Substitutions in a minibinder against a cytidylate kinase-like protein

The surface this binder covers is a patchwork of helix, strand and loop, with hydrophobic side chains lying among lysines and glutamates. It belongs to a cytidylate kinase-like family protein from Gammaproteobacteria.

Target sequence: MSFLGELFSSRTPDYPPLEADSRAGRKVAEVEHEIQELMHKVKQPLEVVPSDHAAYVFIGKPPKKFGLAWIHDGKVSGFNTLIEEHGVTPAEIEKVTEQLRESYLRHDDANHFTTTIDQRKVVVTASDALEREVHEIIDSIVH

Starting binder, 84 residues: SKREELEKRLEKLMKIVERLSKKHKKYGIKEEFIEPLKSLIEGAKNAKTDEEFEEYVDILRRKVFIAKIHGIENGGYTEKDDEQ

Predicted structure:
């Protein structure tokens, strides 16, 4: 699959199906309700990086264009959480996005899966390393 | 061609930026997300190479997407607005 082909295509890659009994499958199930809450607000594609009782969710088409949501303690948060609760400026959001892009690109060899939640296709990326890096970026801001 | 496709994207992005600029308060989008978008459009228009042009359009696409997500999170930007 060529980089140029992906620039001019909107199709979702043909990843293998997520097995419900896999480690990643069980982690997604733990936060499925919150993913559904996000899906109600956001119609763009989702890529879920699950963790234990938590997840980071890329919204859109990383690394090209994307936003970020995360699920922690049953709560769905996003960039507005950073702005409204932690004093983050729009310029700082741009810097965060660049850090997230670099992290995403470093882990382009992660295992990817497809699953279906509420009749919508969702990409699941099973990567402890990507999850840790994204967590460190967000945690440095919220704590 | 690739250049023609990117030029069409720029035209669509310019219309979106105009709408975001006029309606940012309604959408709940902070002006600071909007301010850099016009200069990126000018950068694309004044690009010296196809590679530079593509870079400006790509950056513009990313920043417009972030602005829209900001408005969606605030509840002011809707699916109907995004269908433009």
């Amino acid at each position: 699959m060529s980089f140029l082909g992906e620039l001019f295509s909107s199709r979702t890659p043909d990843y293998p199906p997520l097995e419900a009994d896999s480690r990643a499958g069980r982690k997604v199930a733990e936060v499925e309700h919150e993913i559904q809450e996000l899906m109600h607000k956001v119609k763009q594609p989702l890529e879920v990086v699950p963790s234990d009782h938590a997840a980071y969710v890329f919204i859109g088409k990383p690394p090209k264009k994307f936003g970020l949501a995360w699920i922690h303690d049953g709560k769905v948060s996003g960039f507005n959480t950073l702005i409204e609760e932690h004093g983050v400026t729009p310029a700082e959001i741009e810097k965060v996005t660049e850090q997230l892009r670099e992290s995403y690109l470093r882990h382009d060899d992660a295992n990817h899966f497809t699953t279906t939640i509420d009749q919508r296709k969702v990409v699941v990326t099973a990567s402890d390393a990507l999850e840790r890096e994204v967590h460190e970026i967000i945690d440095s801001i919220v704590h | 061609s690739k250049r023609e496709e990117l030029e069409k994207r720029l035209e669509k992005l310019m219309k979106i930026v105009e709408r975001l600029s006029k309606k940012h308060k309604k959408y709940g989008i902070k002006e600071e997300f909007i301010e850099p978008l016009k200069s990126l459009i000018e950068g694309a228009k004044n690009a010296k190479t196809d590679e530079e042009f593509e870079e400006y359009v790509d950056i513009l696409r990313r920043k417009v997407f972030i602005a829209k997500i900001h408005g969606i999170e605030n509840g002011g930007y809707t699916e109907k607005d995004d269908e433009q």

All structures and binding outcomes here come from computation, not measurement. Each candidate makes substitutions in the running best binder and is compared with it.

1. Is the H70I variant a weaker or stronger partner for the target? Result: Stronger, by prediction. His70, on the binder's third helix, hydrogen-bonds to target Asn80, whereas isoleucine rests against both Asn80 and Ile83. Binder Ile66 also gains contact with target Phe79. Nonpolar packing seems worth more here than the hydrogen bond, and H70I is carried forward.

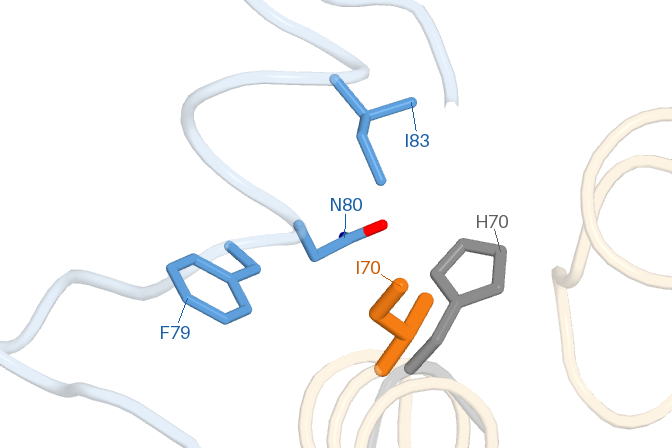
H70I with target Phe79, Asn80 and Ile83; the old side chain is gray, the new one orange and the target's residues blue. Dashes in these pictures mark polar contacts in a single prediction; some don't hold up in repeat predictions, and the text doesn't count them.

2. What does P36Y do to affinity for the target? Result: Reduces it, in the model. Pro36, on the binder's second helix, has no steady partner. Tyrosine reaches target Pro90 and Ala91, but contacts shift elsewhere: binder Phe33 loses target Ile93, and binder Ile70 loses target Ile83. Such losses may outweigh the gains.

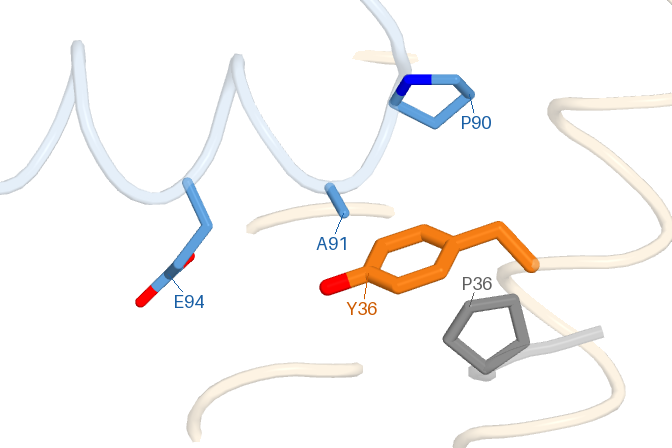
P36Y beside target Pro90, Ala91 and Glu94.

3. Can you tell me whether I69A + D82E affects binding? Result: It seems to: predicted binding weakens sharply. Binder Ile69 normally lies against Ile59 on a target strand, and binder Asp82 hydrogen-bonds to target Gln44. The candidate cannot be placed reliably, so lost hydrophobic bulk is only a possible cause.

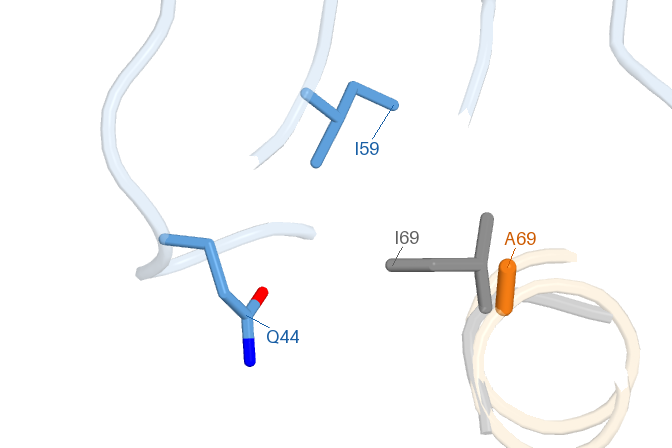
I69A laid onto the earlier design's pose, with target Gln44 and Ile59.

4. Briefly: I70F + I72V and binding? Result: A large predicted loss. Binder Ile70 fits against target Asn80 and Ile83, and binder Ile72 against target Lys41. One side chain grows while the other shrinks, and no trustworthy arrangement emerges to show which is responsible.

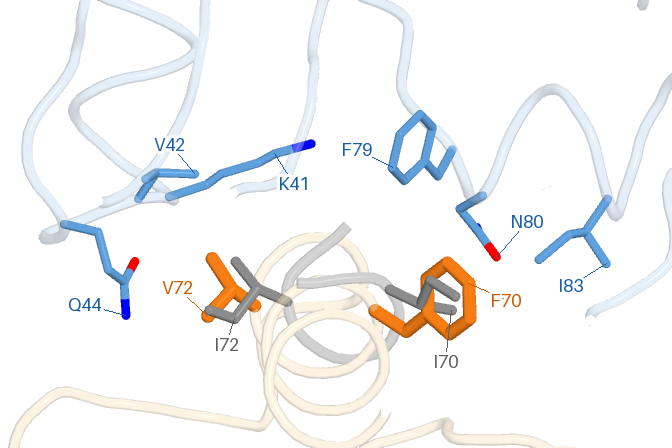
I70F + I72V with target Lys41, Val42, Gln44, Phe79, Asn80 and Ile83.

5. Is it true that F65V + I66V would leave binding unaffected? Result: No, it is expected to drop. Binder Phe65 spans target Gln44, Ile59, Gly60, Lys65 and Phe66, while valine only grazes Lys65. Binder position 66 trades target Phe79 and Thr97 for Glu94 as the binder shifts. Losing the broad ring is a plausible cause, though neither substitution is tested alone.

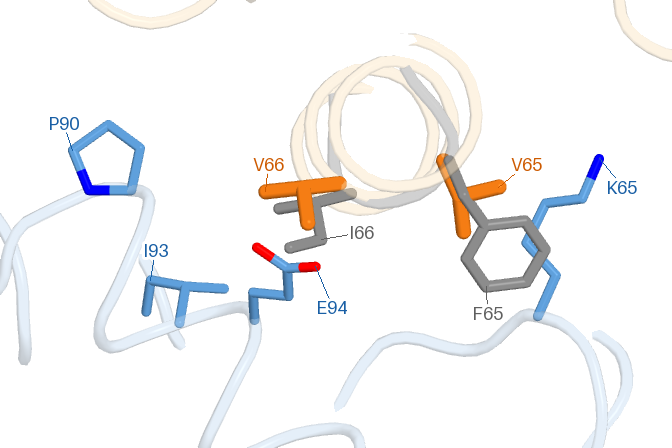
F65V + I66V, the old binder laid onto the new pose, with target Lys65, Pro90, Ile93 and Glu94.

6. Does E79T make a weaker or stronger partner? Result: Neither, as computed. On the binder's fourth helix, glutamate and threonine both lean on target Lys43, suggesting that the negative charge adds little. The running best keeps Glu79.

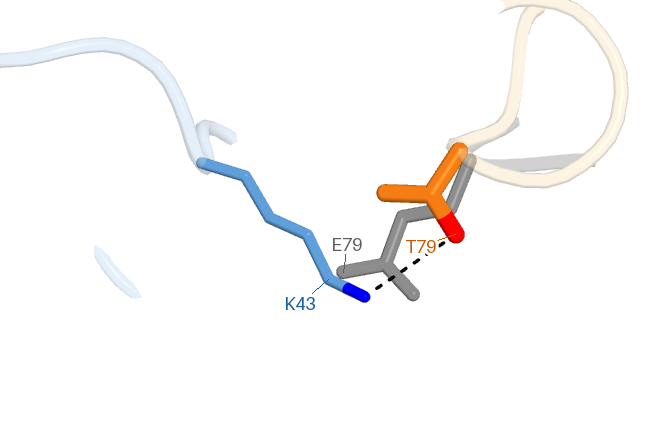
E79T beside target Lys43.

7. A basic question: what does I66T do to affinity? Result: Leaves it about the same, by prediction. Threonine keeps target Phe79 but gives up Thr97, while binder Ile69 and Ile70 pick up target Gly67 and Phe79 respectively, perhaps compensating. This tolerance hints that F65V is the costlier half of candidate 5. The binder retains Ile66.

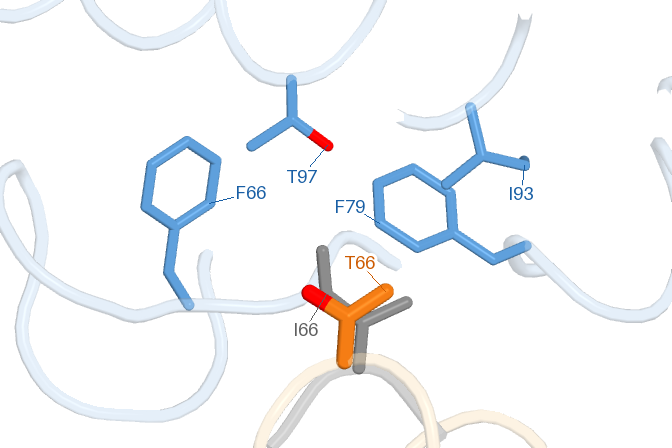
I66T with target Phe66, Phe79, Ile93 and Thr97.

8. Does I69W affect how the binder binds? Result: It seems to: modelled binding weakens greatly. Tryptophan keeps target Ile59 and adds Phe66, Gly67 and Phe79, but the binder moves, and its Glu32 and Phe33 lose target Pro90 and Ile93 respectively. The large ring probably fits only by displacing other parts of the interface.

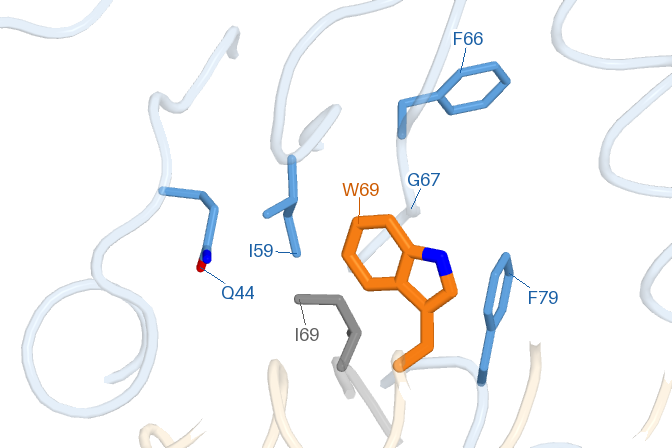
I69W among target Gln44, Ile59, Phe66, Gly67 and Phe79.

9. In short: R62K + D82T and binding? Result: Impaired, in the model. Lysine stays near the like charge of target Arg101 but lacks the hydrogen bond from binder Arg62 to the backbone of target Lys64. Threonine drops the bond from binder Asp82 to target Gln44. Either loss could matter.

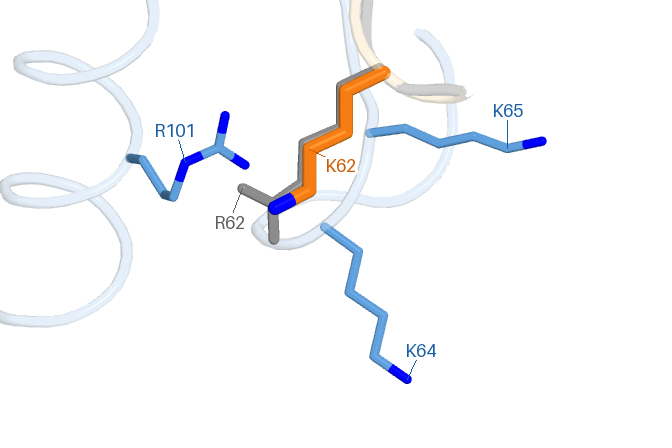
R62K with target Lys64, Lys65 and Arg101.

10. Would F33W leave binding unaffected? Result: Yes, essentially, as predicted. Binder Phe33 already covers target Ile83, Pro90 and Ile93. Tryptophan keeps these and adds target Thr89, so either ring seems adequate for this hydrophobic patch. Phenylalanine stays.

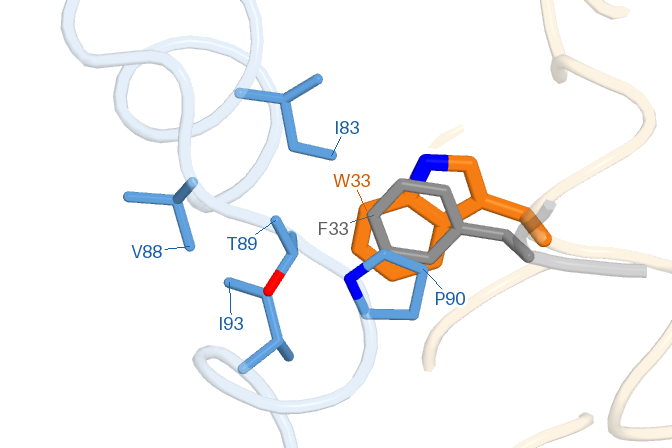
F33W with target Ile83, Val88, Thr89, Pro90 and Ile93.

11. Is the E73K variant a weaker or stronger partner? Result: Far weaker, the prediction says. Binder Glu73 sits against target Gly78 and hydrogen-bonds to the backbone of target Phe79 and Asn80, where a helix begins. Exposed amide groups at a helix start suit a carboxylate. Lysine cannot accept those bonds, which may be why the candidate finds no dependable placement.

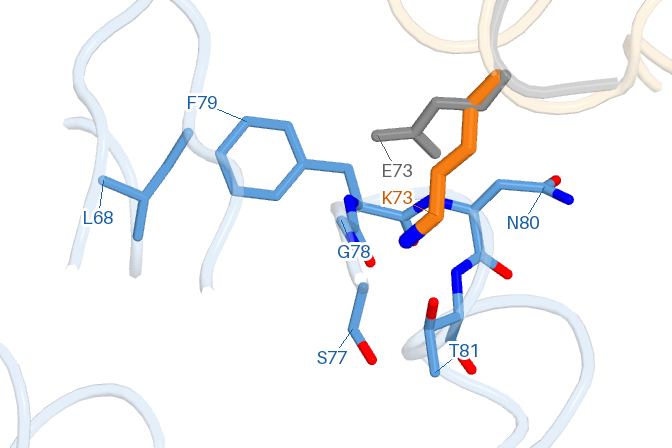
E73K laid onto the earlier design's pose, with target residues including Gly78, Phe79 and Asn80.

12. What does K30W do to affinity? Result: Lowers it, as computed. From a binder loop, both lysine and tryptophan touch target Ile83, so the contacts do not explain the drop. Losing a positive charge near target Glu84 is one possibility.

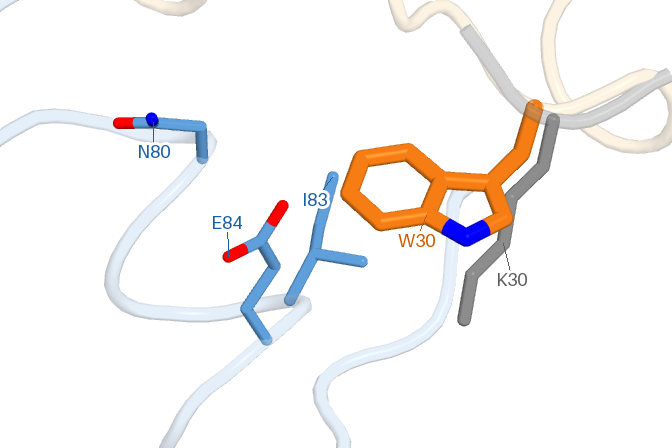
K30W beside target Asn80, Ile83 and Glu84.

13. Can you say whether R61W + I69Y affects binding? Result: It seems to: predicted binding falls steeply. Binder Arg61 sits near the like charge of target Lys65, and binder Ile69 meets target Ile59, but the candidate has no credible pose to compare. The pair cannot be separated, although another large ring at position 69 recalls I69W.

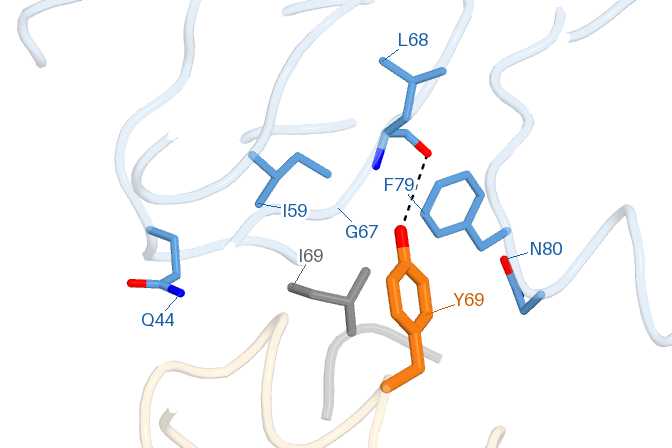
I69Y with target Gln44, Ile59, Gly67, Leu68, Phe79 and Asn80.

14. Briefly: I72M and binding? Result: Improves it, in the model. Binder Ile72 touches target Lys41, whereas methionine settles against Val42 and Gln44 in the adjoining target loop. A flexible, unbranched chain may follow that surface better. I72M joins H70I in the running best.

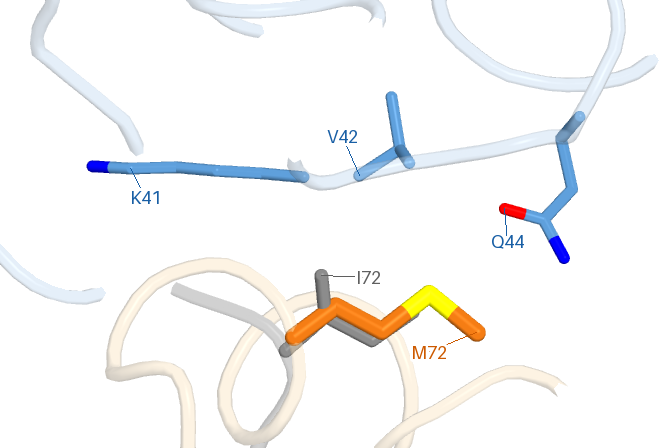
I72M with target Lys41, Val42 and Gln44.

15. Is it true that P36Y + K63M would leave binding unaffected? Result: No, it is predicted to rise. Methionine gives up the salt bridge from binder Lys63 to target Glu94 and lies along target Ile93 and Glu94. Tyrosine again covers target Pro90 and Ala91, and now also hydrogen-bonds to Glu94. Since P36Y fares worse in candidate 2, removing the lysine may free that glutamate for tyrosine, although binder Met72 is also new since then. Both substitutions are carried forward.

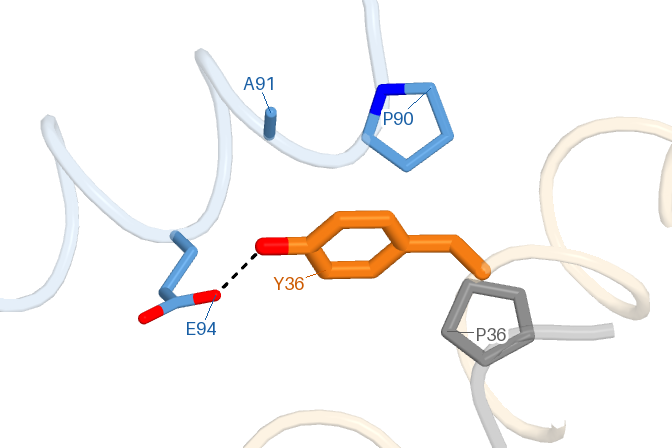
P36Y with target Pro90, Ala91 and Glu94.

16. Does N74H give a weaker or stronger partner? Result: Apparently neither, by prediction. Binder Asn74 hydrogen-bonds to target Asn80, which histidine merely brushes. That bond seems dispensable, and the running best is unchanged.

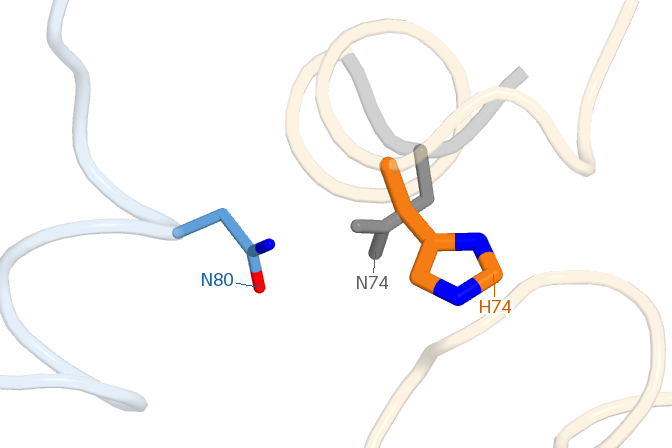
N74H beside target Asn80.

17. Forgive a simple question, but what does Y36V do to affinity? Result: Reduces it, as modelled. Valine keeps target Pro90 and Ala91 but loses both the packing and the hydrogen bond with Glu94. Reaching that glutamate is probably part of tyrosine's value, and binder Tyr36 stays.

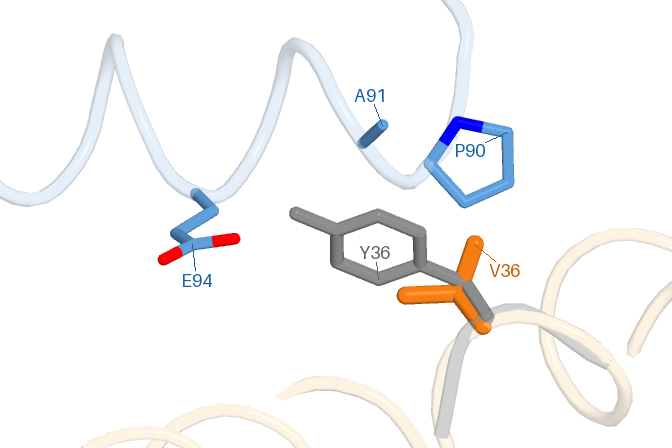
Y36V with target Pro90, Ala91 and Glu94.

18. Does I70L affect how the binder binds? Result: It doesn't appear to, in the prediction. Leucine keeps target Phe79 and Asn80, adding contact with Ile83 and a backbone hydrogen bond to Asn80, while binder Tyr36 loses its packing against target Glu94. The two aliphatic side chains seem interchangeable, and isoleucine is retained.

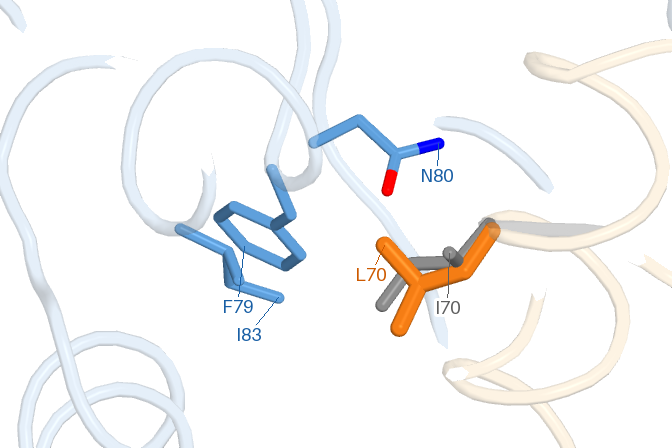
I70L with target Phe79, Asn80 and Ile83.

The best design overall is candidate 15, which carries P36Y + K63M + H70I + I72M and is predicted to bind far better than the start, with a confidently modelled interface.

Final sequence: SKREELEKRLEKLMKIVERLSKKHKKYGIKEEFIEYLKSLIEGAKNAKTDEEFEEYVDILRRMVFIAKIIGMENGGYTEKDDEQ

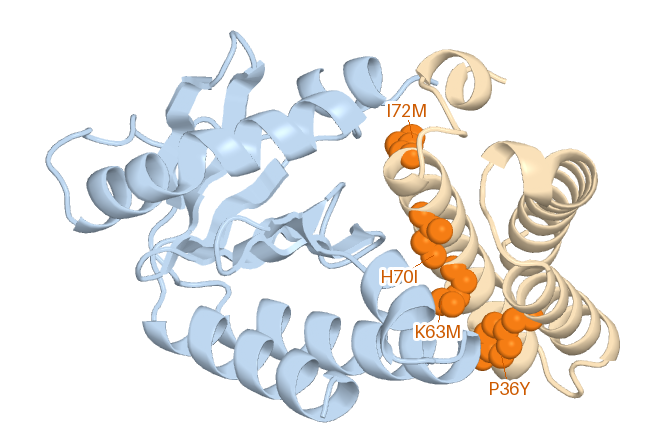
The whole final complex, target pale blue and binder pale orange, with side chains that differ from the start as orange spheres.

So what does this target want from a binder? The predictions favor a third helix with a largely hydrophobic face: a broad ring at binder position 65, isoleucine at 69, isoleucine or leucine at 70, and methionine at 72. Beside these, they favor binder Glu73 as a hydrogen-bond acceptor for the target backbone around Asn80.

On the binder's second helix, they favor phenylalanine or tryptophan at 33, and Tyr36 together with the third helix's Met63, the pair meeting at target Glu94. Binder Lys30 is worth keeping, as are Arg62 and Asp82 on the less certain evidence of paired substitutions. Binder positions 66, 74 and 79 each tolerate the single substitution tried.

The predictions argue against reversing the charge at binder position 73, tryptophan at 30 or 69, valine in place of Tyr36 and, probably, shrinking Phe65 or adding Tyr36 while Lys63 remains. A side chain that touches more of the target can still lower predicted affinity if it unsettles the rest of the interface.